# Designing a minibinder against a 3-oxoacyl-ACP synthase

A tyrosine at the end of a glutamine-rich helix is the landmark of this site on 3-oxoacyl-ACP synthase from the Bacillus cereus group. Beside the helix lies a hydrophobic patch of isoleucine, proline and phenylalanine, edged by lysines. The structures here are models, so every effect on binding is predicted rather than measured.

Target sequence: MLEDQNKVNKPILTNASKERIQQSLQQSLQYNEEIFLSYYRNGYLHHLYITVTSIDPGNKSIHCLDAYGSHVQFKFEELIDIK

Starting design, 94 residues: SLINRFGNLERAKEISSRIIELIREYRDENGEDVDVDDLEDYVTEKIREEFGDIDEEDIEEFVEYNVSLYLILYGLINDDFDEETEELAKKALQ

The two are predicted to dock like this:
């Protein structure tokens, strides 16, 4: 019932944030390292620690594990920043 | 594994980070539509010069992998994914 309160517009990505996403995804995939992802979904910004397990170019998505080892998936269009 | 070829994880990361920088510099100077083989040759030569104790075939393989992955991710992040990049993805990510 209250879950739609405080929705925000999707942030505009900068060239700098795109570069951070690119380098962080590449490093996480290569070295199995945890990264801190910010993503936009259903009107909200979310934050999650993930490790990238694969890139799916056909679906424009990444497959990840969260901190509990559960599989989670993100579209590239959902990625806002990685630190 | 990459760690076995380069001695340790920190060194492998140093090399891959440098590869990414070289790709950006080359593309900033020469455009995004550069020939992939020319890009790989440039980066390989620079890495060989800077990390001269690594086997040349290991450098070439590592550069090829990182260039392919870079171009795939760039295309996906920038919504600029063409047939050439798709072919690189099939080769690199299998």
């Amino acid at each position: 019932m209250l879950e739609d309160q405080n929705k925000v517009n999707k942030p505009i990505l900068t060239n700098a944030s795109k570069e951070r996403i690119q380098q962080s995804l590449q490093q996480s995939l290569q070295y199995n390292e945890e990264i801190f992802l910010s993503y936009y979904r259903n009107g909200y910004l979310h934050h999650l620690y993930i490790t990238v397990t694969s890139i799916d170019p056909g679906n424009k998505s990444i497959h990840c594990l969260d901190a509990y080892g559960s599989h989670v998936q993100f579209k590239f269009e959902e990625l806002i920043d990685i630190k | 594994s990459l760690i076995n070829r380069f001695g340790n994880l920190e060194r492998a990361k140093e090399i891959s980070s440098r590869i990414i920088e070289l790709i950006r510099e080359y593309r900033d100077e020469n455009g995004e539509d550069v020939d992939v083989d020319d890009l790989e040759d440039y980066v390989t030569e620079k890495i060989r010069e800077e990390f001269g104790d690594i086997d040349e075939e290991d450098i070439e393989e590592f550069v090829e992998y990182n260039v392919s992955l870079y171009l795939i991710l760039y295309g996906l992040i920038n919504d600029d994914f063409d047939e050439e990049t798709e072919e690189l993805a099939k080769k690199a990510l299998q």

Helix 2 of the binder runs from the target's Tyr31 back toward its Glu19. Helix 4 follows the target's Gln30, Gln26 and Gln22 to the patch formed by its Ile55, Pro57 and Phe76. Below, target residues are always identified as such, and all others belong to the binder. Each mutant is built on the best design so far and compared with it.

## K13L + A89W

K13L + A89W gives a poorer predicted binder than the starting design. Leu13 lies against the target's Gln27, Tyr31 and Glu33, but cannot form the salt bridge that Lys13 makes with that glutamate. In helix 5, Trp89 reaches the target's Leu29 and Ile55, whereas Ala89 touches its Pro57. Ser16 and Arg24 each lose a hydrogen bond, so the added hydrophobic contact may not repay the polar losses.

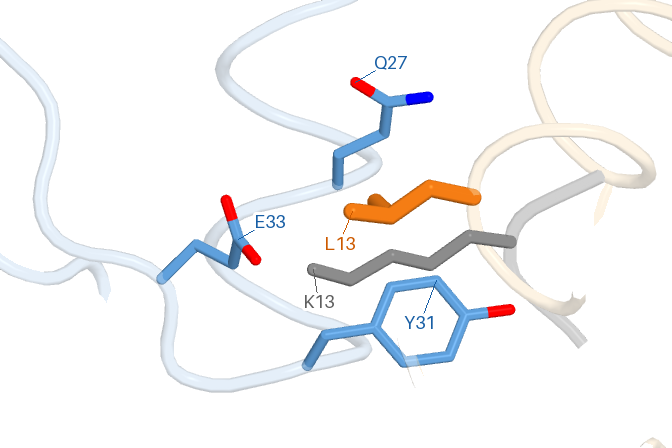
K13L beside the target's Gln27, Tyr31 and Glu33, with the old side chain gray, the new one orange and target residues blue. Throughout, dashed lines are the polar contacts of just the one model drawn; the text follows the consensus of the predictions, so the two can differ.

## A12L + I15A + I77M + F81Y

Predicted binding is improved by A12L + I15A + I77M + F81Y. Leu12 keeps the backbone hydrogen bond to the target's Tyr31 and offers its ring a larger nonpolar surface. Flexible Met77 retains contact with the target's Lys18, Ile21 and Phe76, though not its Gln22. Tyr81 rests on the target's Pro57 as phenylalanine does, and position 15 has no stable contact either way.

Better hydrophobic fit is plausible, but the contacts show no clear gain and no single mutation can be credited. All four are carried forward.

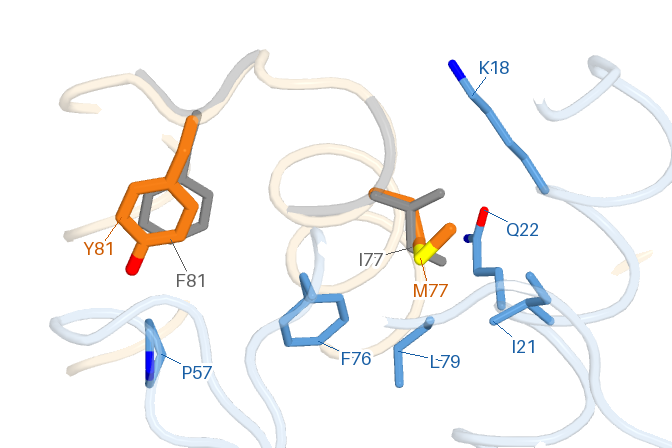
I77M and F81Y with the target's Lys18, Ile21, Gln22, Pro57, Phe76 and Leu79.

## K13L + R24G + Y74F + L93M

K13L + R24G + Y74F + L93M is a much poorer predicted binder. The salt bridge to the target's Glu33 disappears again. Gly24 gives up arginine's hydrogen bonds to the target's Gln23 and Glu19 backbone, and glycine also tends to destabilize helices. Phe74 sits more firmly on the target's Gln22, but Met93 leaves the target's Pro57 and only grazes its Ile55. Helix 2 probably suffers from losing polar anchors at both ends.

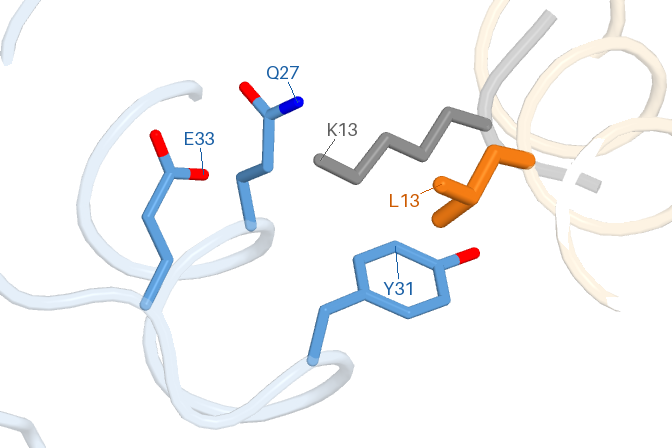
K13L near the target's Gln27, Tyr31 and Glu33.

## I20N + Y65I + L76W + A89V

With I20N + Y65I + L76W + A89V, predicted binding is sharply reduced, and the model cannot place the binder reliably. In the best design so far, Ile20 contacts the target's Gln23 and Gln26, Tyr65 its Gln30, and Ala89 its Pro57. Leu76 fits among the target's Pro57, Lys60 and Phe76. Tryptophan may be too bulky there, but the new contacts are unknown.

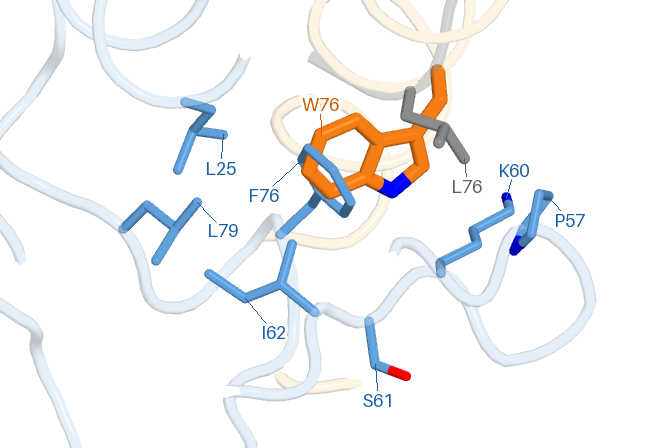
L76W, laid onto the earlier design's pose, with target residues including Pro57, Lys60 and Phe76.

## L12M + S16N + L73N + L76M

L12M + S16N + L73N + L76M also greatly reduces predicted binding and leaves no trustworthy complex. Leu12 and Ser16 normally hold the target's Tyr31, while Leu73 and Leu76 cover the hydrophobic patch. L73N is a natural suspect, since it puts a polar amide where leucine meets the target's Ile55 and Phe76, but it is not isolated.

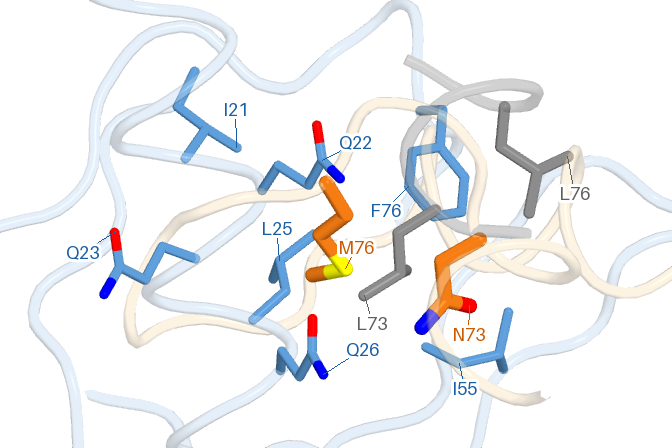
L73N and L76M, laid onto the earlier design's pose, with target residues including Gln22, Leu25, Gln26, Ile55 and Phe76.

## L12V + F62I + Y70K + I72Q

L12V + F62I + Y70K + I72Q makes a far poorer predicted binder. Lys70 forms a salt bridge with the target's Glu19 and a hydrogen bond to its Gln22, but lacks tyrosine's ring to lay against that glutamine. Shorter Val12 hardly reaches the target's Tyr31, and Leu9 loses it too. Positions 62 and 72 have marginal contact at most, before and after. Arg24 also loses its hydrogen bonds, so one new salt bridge appears insufficient to offset the rest.

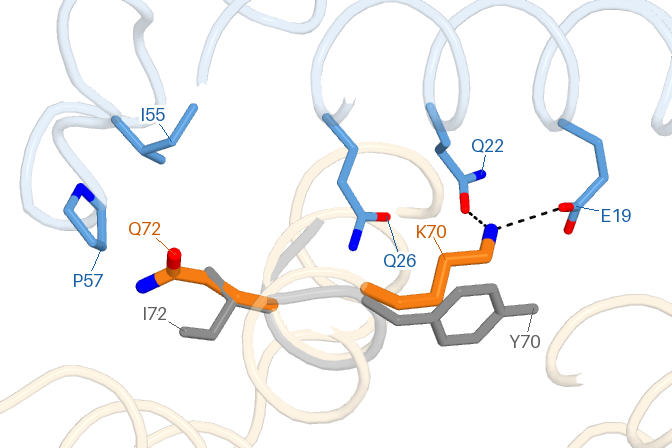
Y70K and I72Q with the target's Glu19, Gln22, Gln26, Ile55 and Pro57.

## F62Q + N66L + L69F + D79E

Predicted binding is strongly reduced by F62Q + N66L + L69F + D79E, and the binder's placement becomes uncertain. Phe62 and Asp79 make only light contact beforehand, but the other two positions are central. Asn66 hydrogen-bonds to the target's Gln26 and Gln30, which a leucine side chain cannot do. Leu69 nestles against those glutamines and the target's Leu29, where a ring may be hard to accommodate.

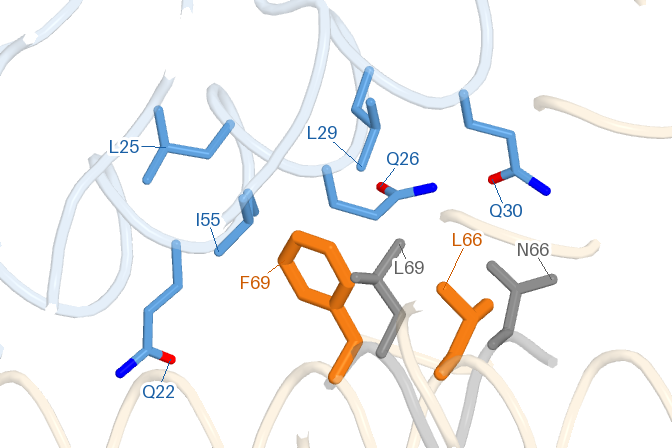
L69F and N66L with target residues including Gln26, Leu29 and Gln30.

## L69F + L76F

The pair L69F + L76F is a much poorer predicted binder. Both phenylalanines keep the partners of the leucines they replace. However, Asn66 loses its backbone hydrogen bond to the target's Gln26, and Arg24 loses both its hydrogen bonds, although Ser16 gains one. The larger rings may shift the binder enough to disturb polar contacts some distance away.

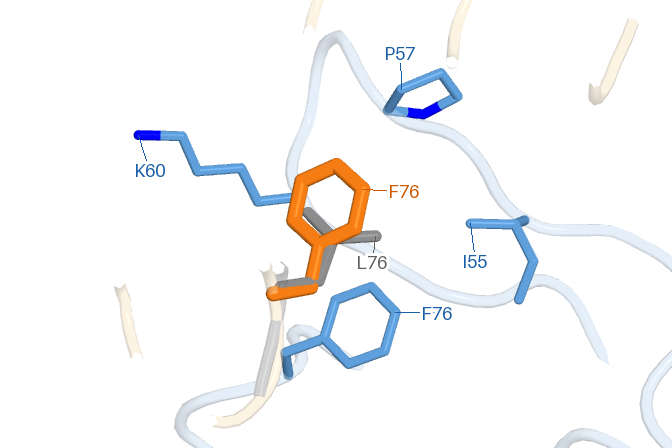
L76F with the target's Ile55, Pro57, Lys60 and Phe76.

## E32D + D37E

E32D + D37E leaves predicted binding essentially unchanged. Both mutations preserve negative charge, and neither position, one in a loop and one in helix 3, has lasting contact with the target. Neither mutation is kept.

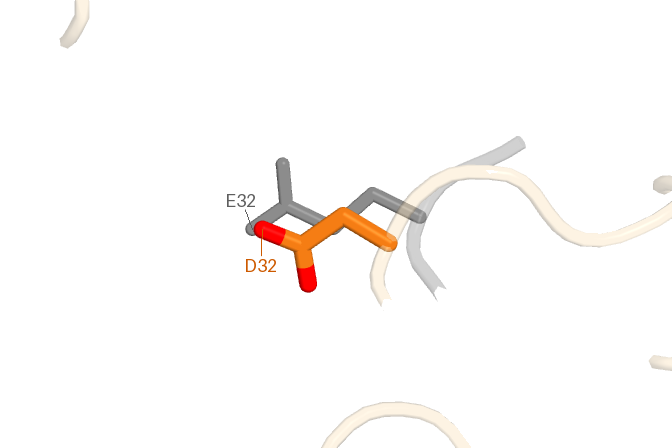
E32D, with no target residue close enough to be drawn.

## L9Y + I20T + R24V + A89V

Combining L9Y + I20T + R24V + A89V reduces predicted binding substantially. Tyr9 keeps leucine's contact with the target's Tyr31 and adds a hydrogen bond to its backbone. Against that, Val24 and Val89 lose their target contacts, and smaller Thr20 retains the target's Gln23 but not its Gln26. Asn66 also stops bonding to the target's Gln26, suggesting a looser hold on the middle of the helix.

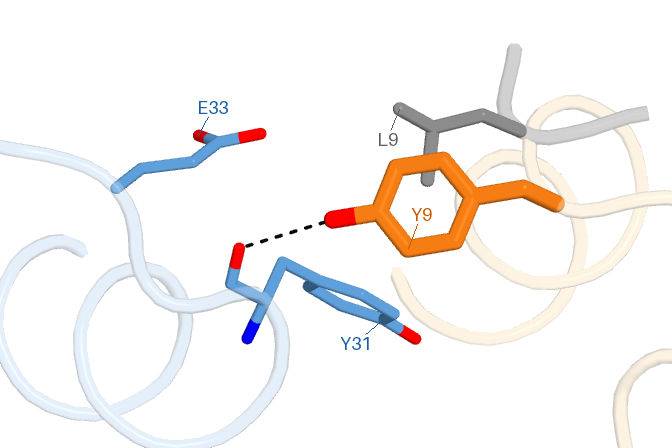
L9Y with the target's Tyr31 and Glu33.

## S16T + L69V

Predicted binding is about the same with S16T + L69V. Thr16 preserves serine's hydrogen bond to the target's Tyr31, packs against that residue, and adds a bond to the target's Gln30, which Asn66 releases. Val69 keeps the target's Gln26 but falls short of its Leu29 and Gln30. Gains and losses may cancel, and the pair is not carried forward.

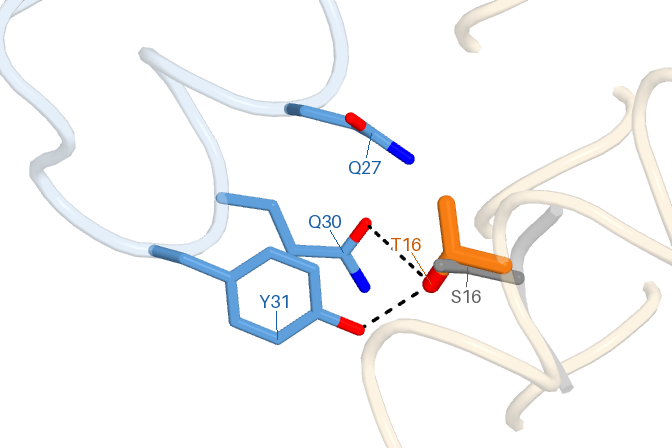
S16T with the target's Gln27, Gln30 and Tyr31.

## Y65L + L93V

Y65L + L93V yields a poorer predicted binder. Leu65 only brushes the target's Gln30, which Tyr65 packs against. Val93 loses the target's Pro57 and scarcely reaches its Ile55. Both side chains shrink, so these positions at the edge of the interface seem to need reach.

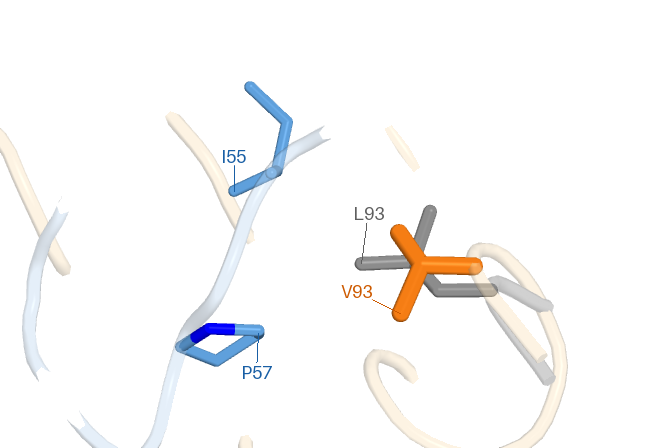
L93V with the target's Ile55 and Pro57.

## I23T + G75A

I23T + G75A is a better predicted binder. Neither position makes stable contact with the target before or after, and Arg24 even loses its hydrogen bond to the backbone of the target's Glu19. The contacts therefore do not explain the gain. Alanine favors helices more than glycine and might steady helix 4 between Leu73 and Leu76, but its effect is not separated from that of Thr23. Both mutations join the best design so far.

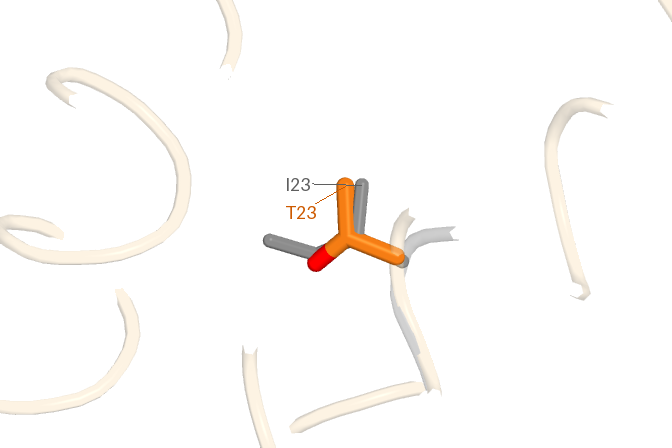
I23T, with no target residue near enough to be drawn.

## I20L + S68R + L76M + M77L

Predicted binding is reduced by I20L + S68R + L76M + M77L. Leu20 keeps the target's Gln26 but loses its Gln23, and Ser17 no longer hydrogen-bonds to the target's Gln27. Met76 retains leucine's partners, Leu77 trades the target's Lys18 for its Gln22, and position 68 stays out of contact. Even swaps among similar hydrophobic residues can apparently upset the fit.

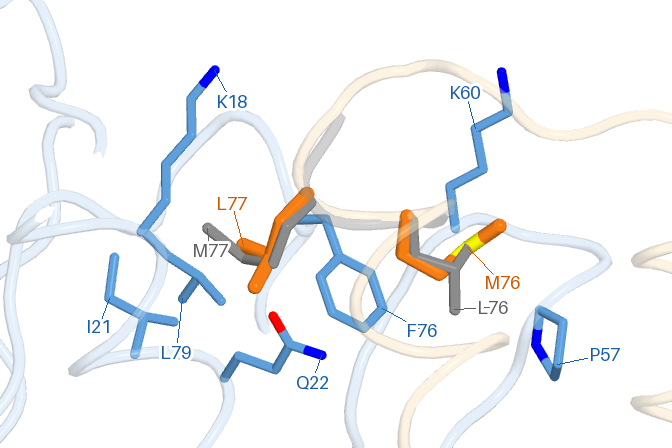
M77L and L76M with target residues including Lys18, Ile21, Gln22, Pro57, Lys60 and Phe76.

## L76R + D79S

L76R + D79S is a far poorer predicted binder, with no dependable binding arrangement. Asp79 forms a salt bridge with the target's Lys60 in the best design so far, and Leu76 packs against that lysine and the hydrophobic patch. The mutant removes the negative charge and adds a positive one, so repulsion and lost packing are both plausible causes.

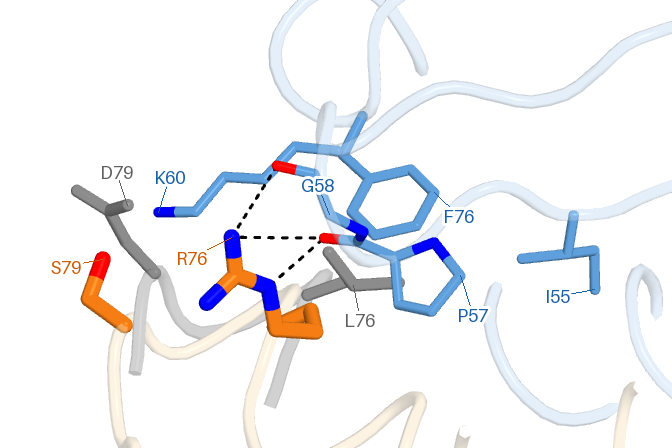
L76R and D79S with the target's Ile55, Pro57, Gly58, Lys60 and Phe76.

## K13N + L73F + Y74T + Y81S

K13N + L73F + Y74T + Y81S markedly reduces predicted binding. Phe73 keeps leucine's partners, and Thr74 replaces packing on the target's Gln22 with a hydrogen bond. Asn13 gives up the salt bridge to the target's Glu33, while little Ser81 only skims its Pro57 and Lys60. Leu12, Ser16 and Ser17 all lose hydrogen bonds, suggesting that helix 2 sits less well despite a new salt bridge from Arg24 to the target's Glu19.

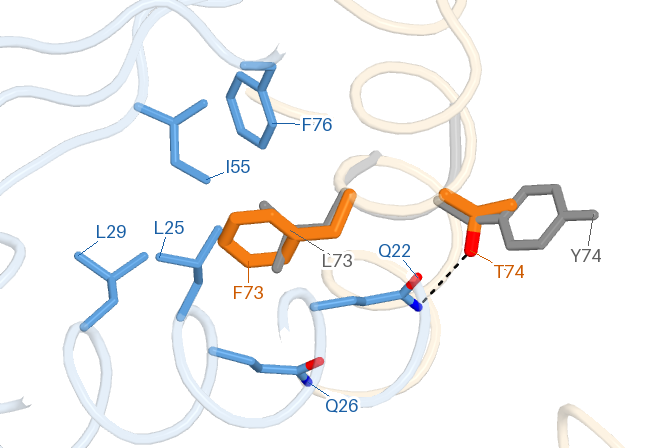
L73F and Y74T with the target's Gln22, Leu25, Gln26, Leu29, Ile55 and Phe76.

## I20L + L69Q

With I20L + L69Q, the design is a poorer predicted binder. Leu20 again misses the target's Gln23. Gln69 gains a hydrogen bond to the target's Gln30 but gives up packing on its Leu29, and Leu12, Ser17 and Asn66 each lose a hydrogen bond. A new polar contact seems of little help when established ones break around it.

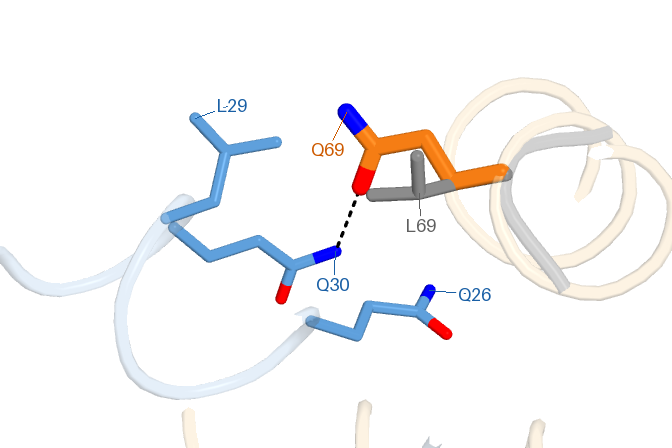
L69Q with the target's Gln26, Leu29 and Gln30.

## N66L + Y70Q

Predicted binding is reduced with N66L + Y70Q. Leu66 touches the target's Gln26 but forms none of asparagine's hydrogen bonds. Gln70 loses tyrosine's packing and backbone hydrogen bond at the target's Gln22. Hydrogen bonds along helix 2 also disappear, and a new one from Asn78 to the target's Lys18 apparently cannot compensate.

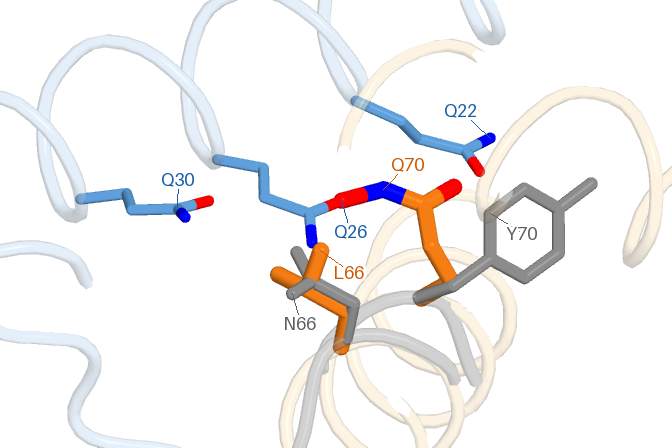
N66L and Y70Q with the target's Gln22, Gln26 and Gln30.

## What this target wants from a binder

The best design overall carries A12L + I15A + I23T + I77M + G75A + F81Y. It is a better predicted binder than the starting design, and its interface is modeled with confidence.

Final sequence: SLINRFGNLERLKEASSRIIELTREYRDENGEDVDVDDLEDYVTEKIREEFGDIDEEDIEEFVEYNVSLYLILYALMNDDYDEETEELAKKALQ

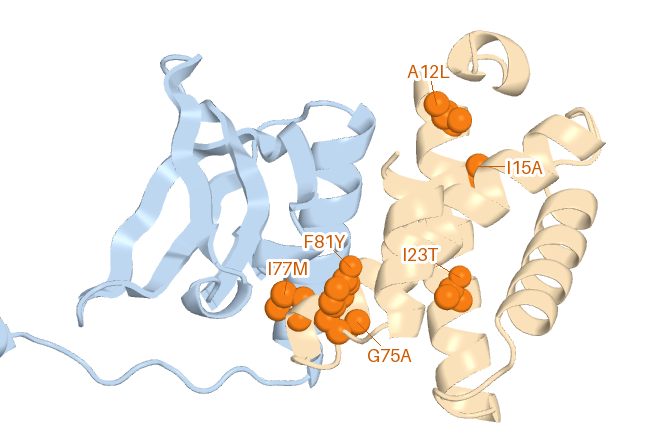
The final complex, with the target pale blue, the binder pale orange and side chains that differ from the start as orange spheres.

Because mutations come in groups, preferences at single positions remain inferences. Around the target's Tyr31, the predictions favor leucines at 9 and 12, a small hydroxyl side chain at 16, and Lys13 to pair with the target's Glu33.

Along the target's glutamines, they favor a mixture of hydrogen bonding and packing. Ser17 and Asn66 supply polar partners, while Ile20, Arg24, Tyr65, Tyr70 and an aliphatic residue at 69 supply packing surface.

On the hydrophobic patch, they favor leucines at 73, 76 and 93, flanked by Met77 and an aromatic ring at 81, with Asp79 facing the target's Lys60. Thr23 and Ala75 are favored together without contacting the target.

The predictions argue against bulky rings at 69, 73 and 76, polar or charged residues in the hydrophobic patch, shorter side chains at 24, 65 and 93, and removing the polar groups at 13 and 66 or the charge at 13.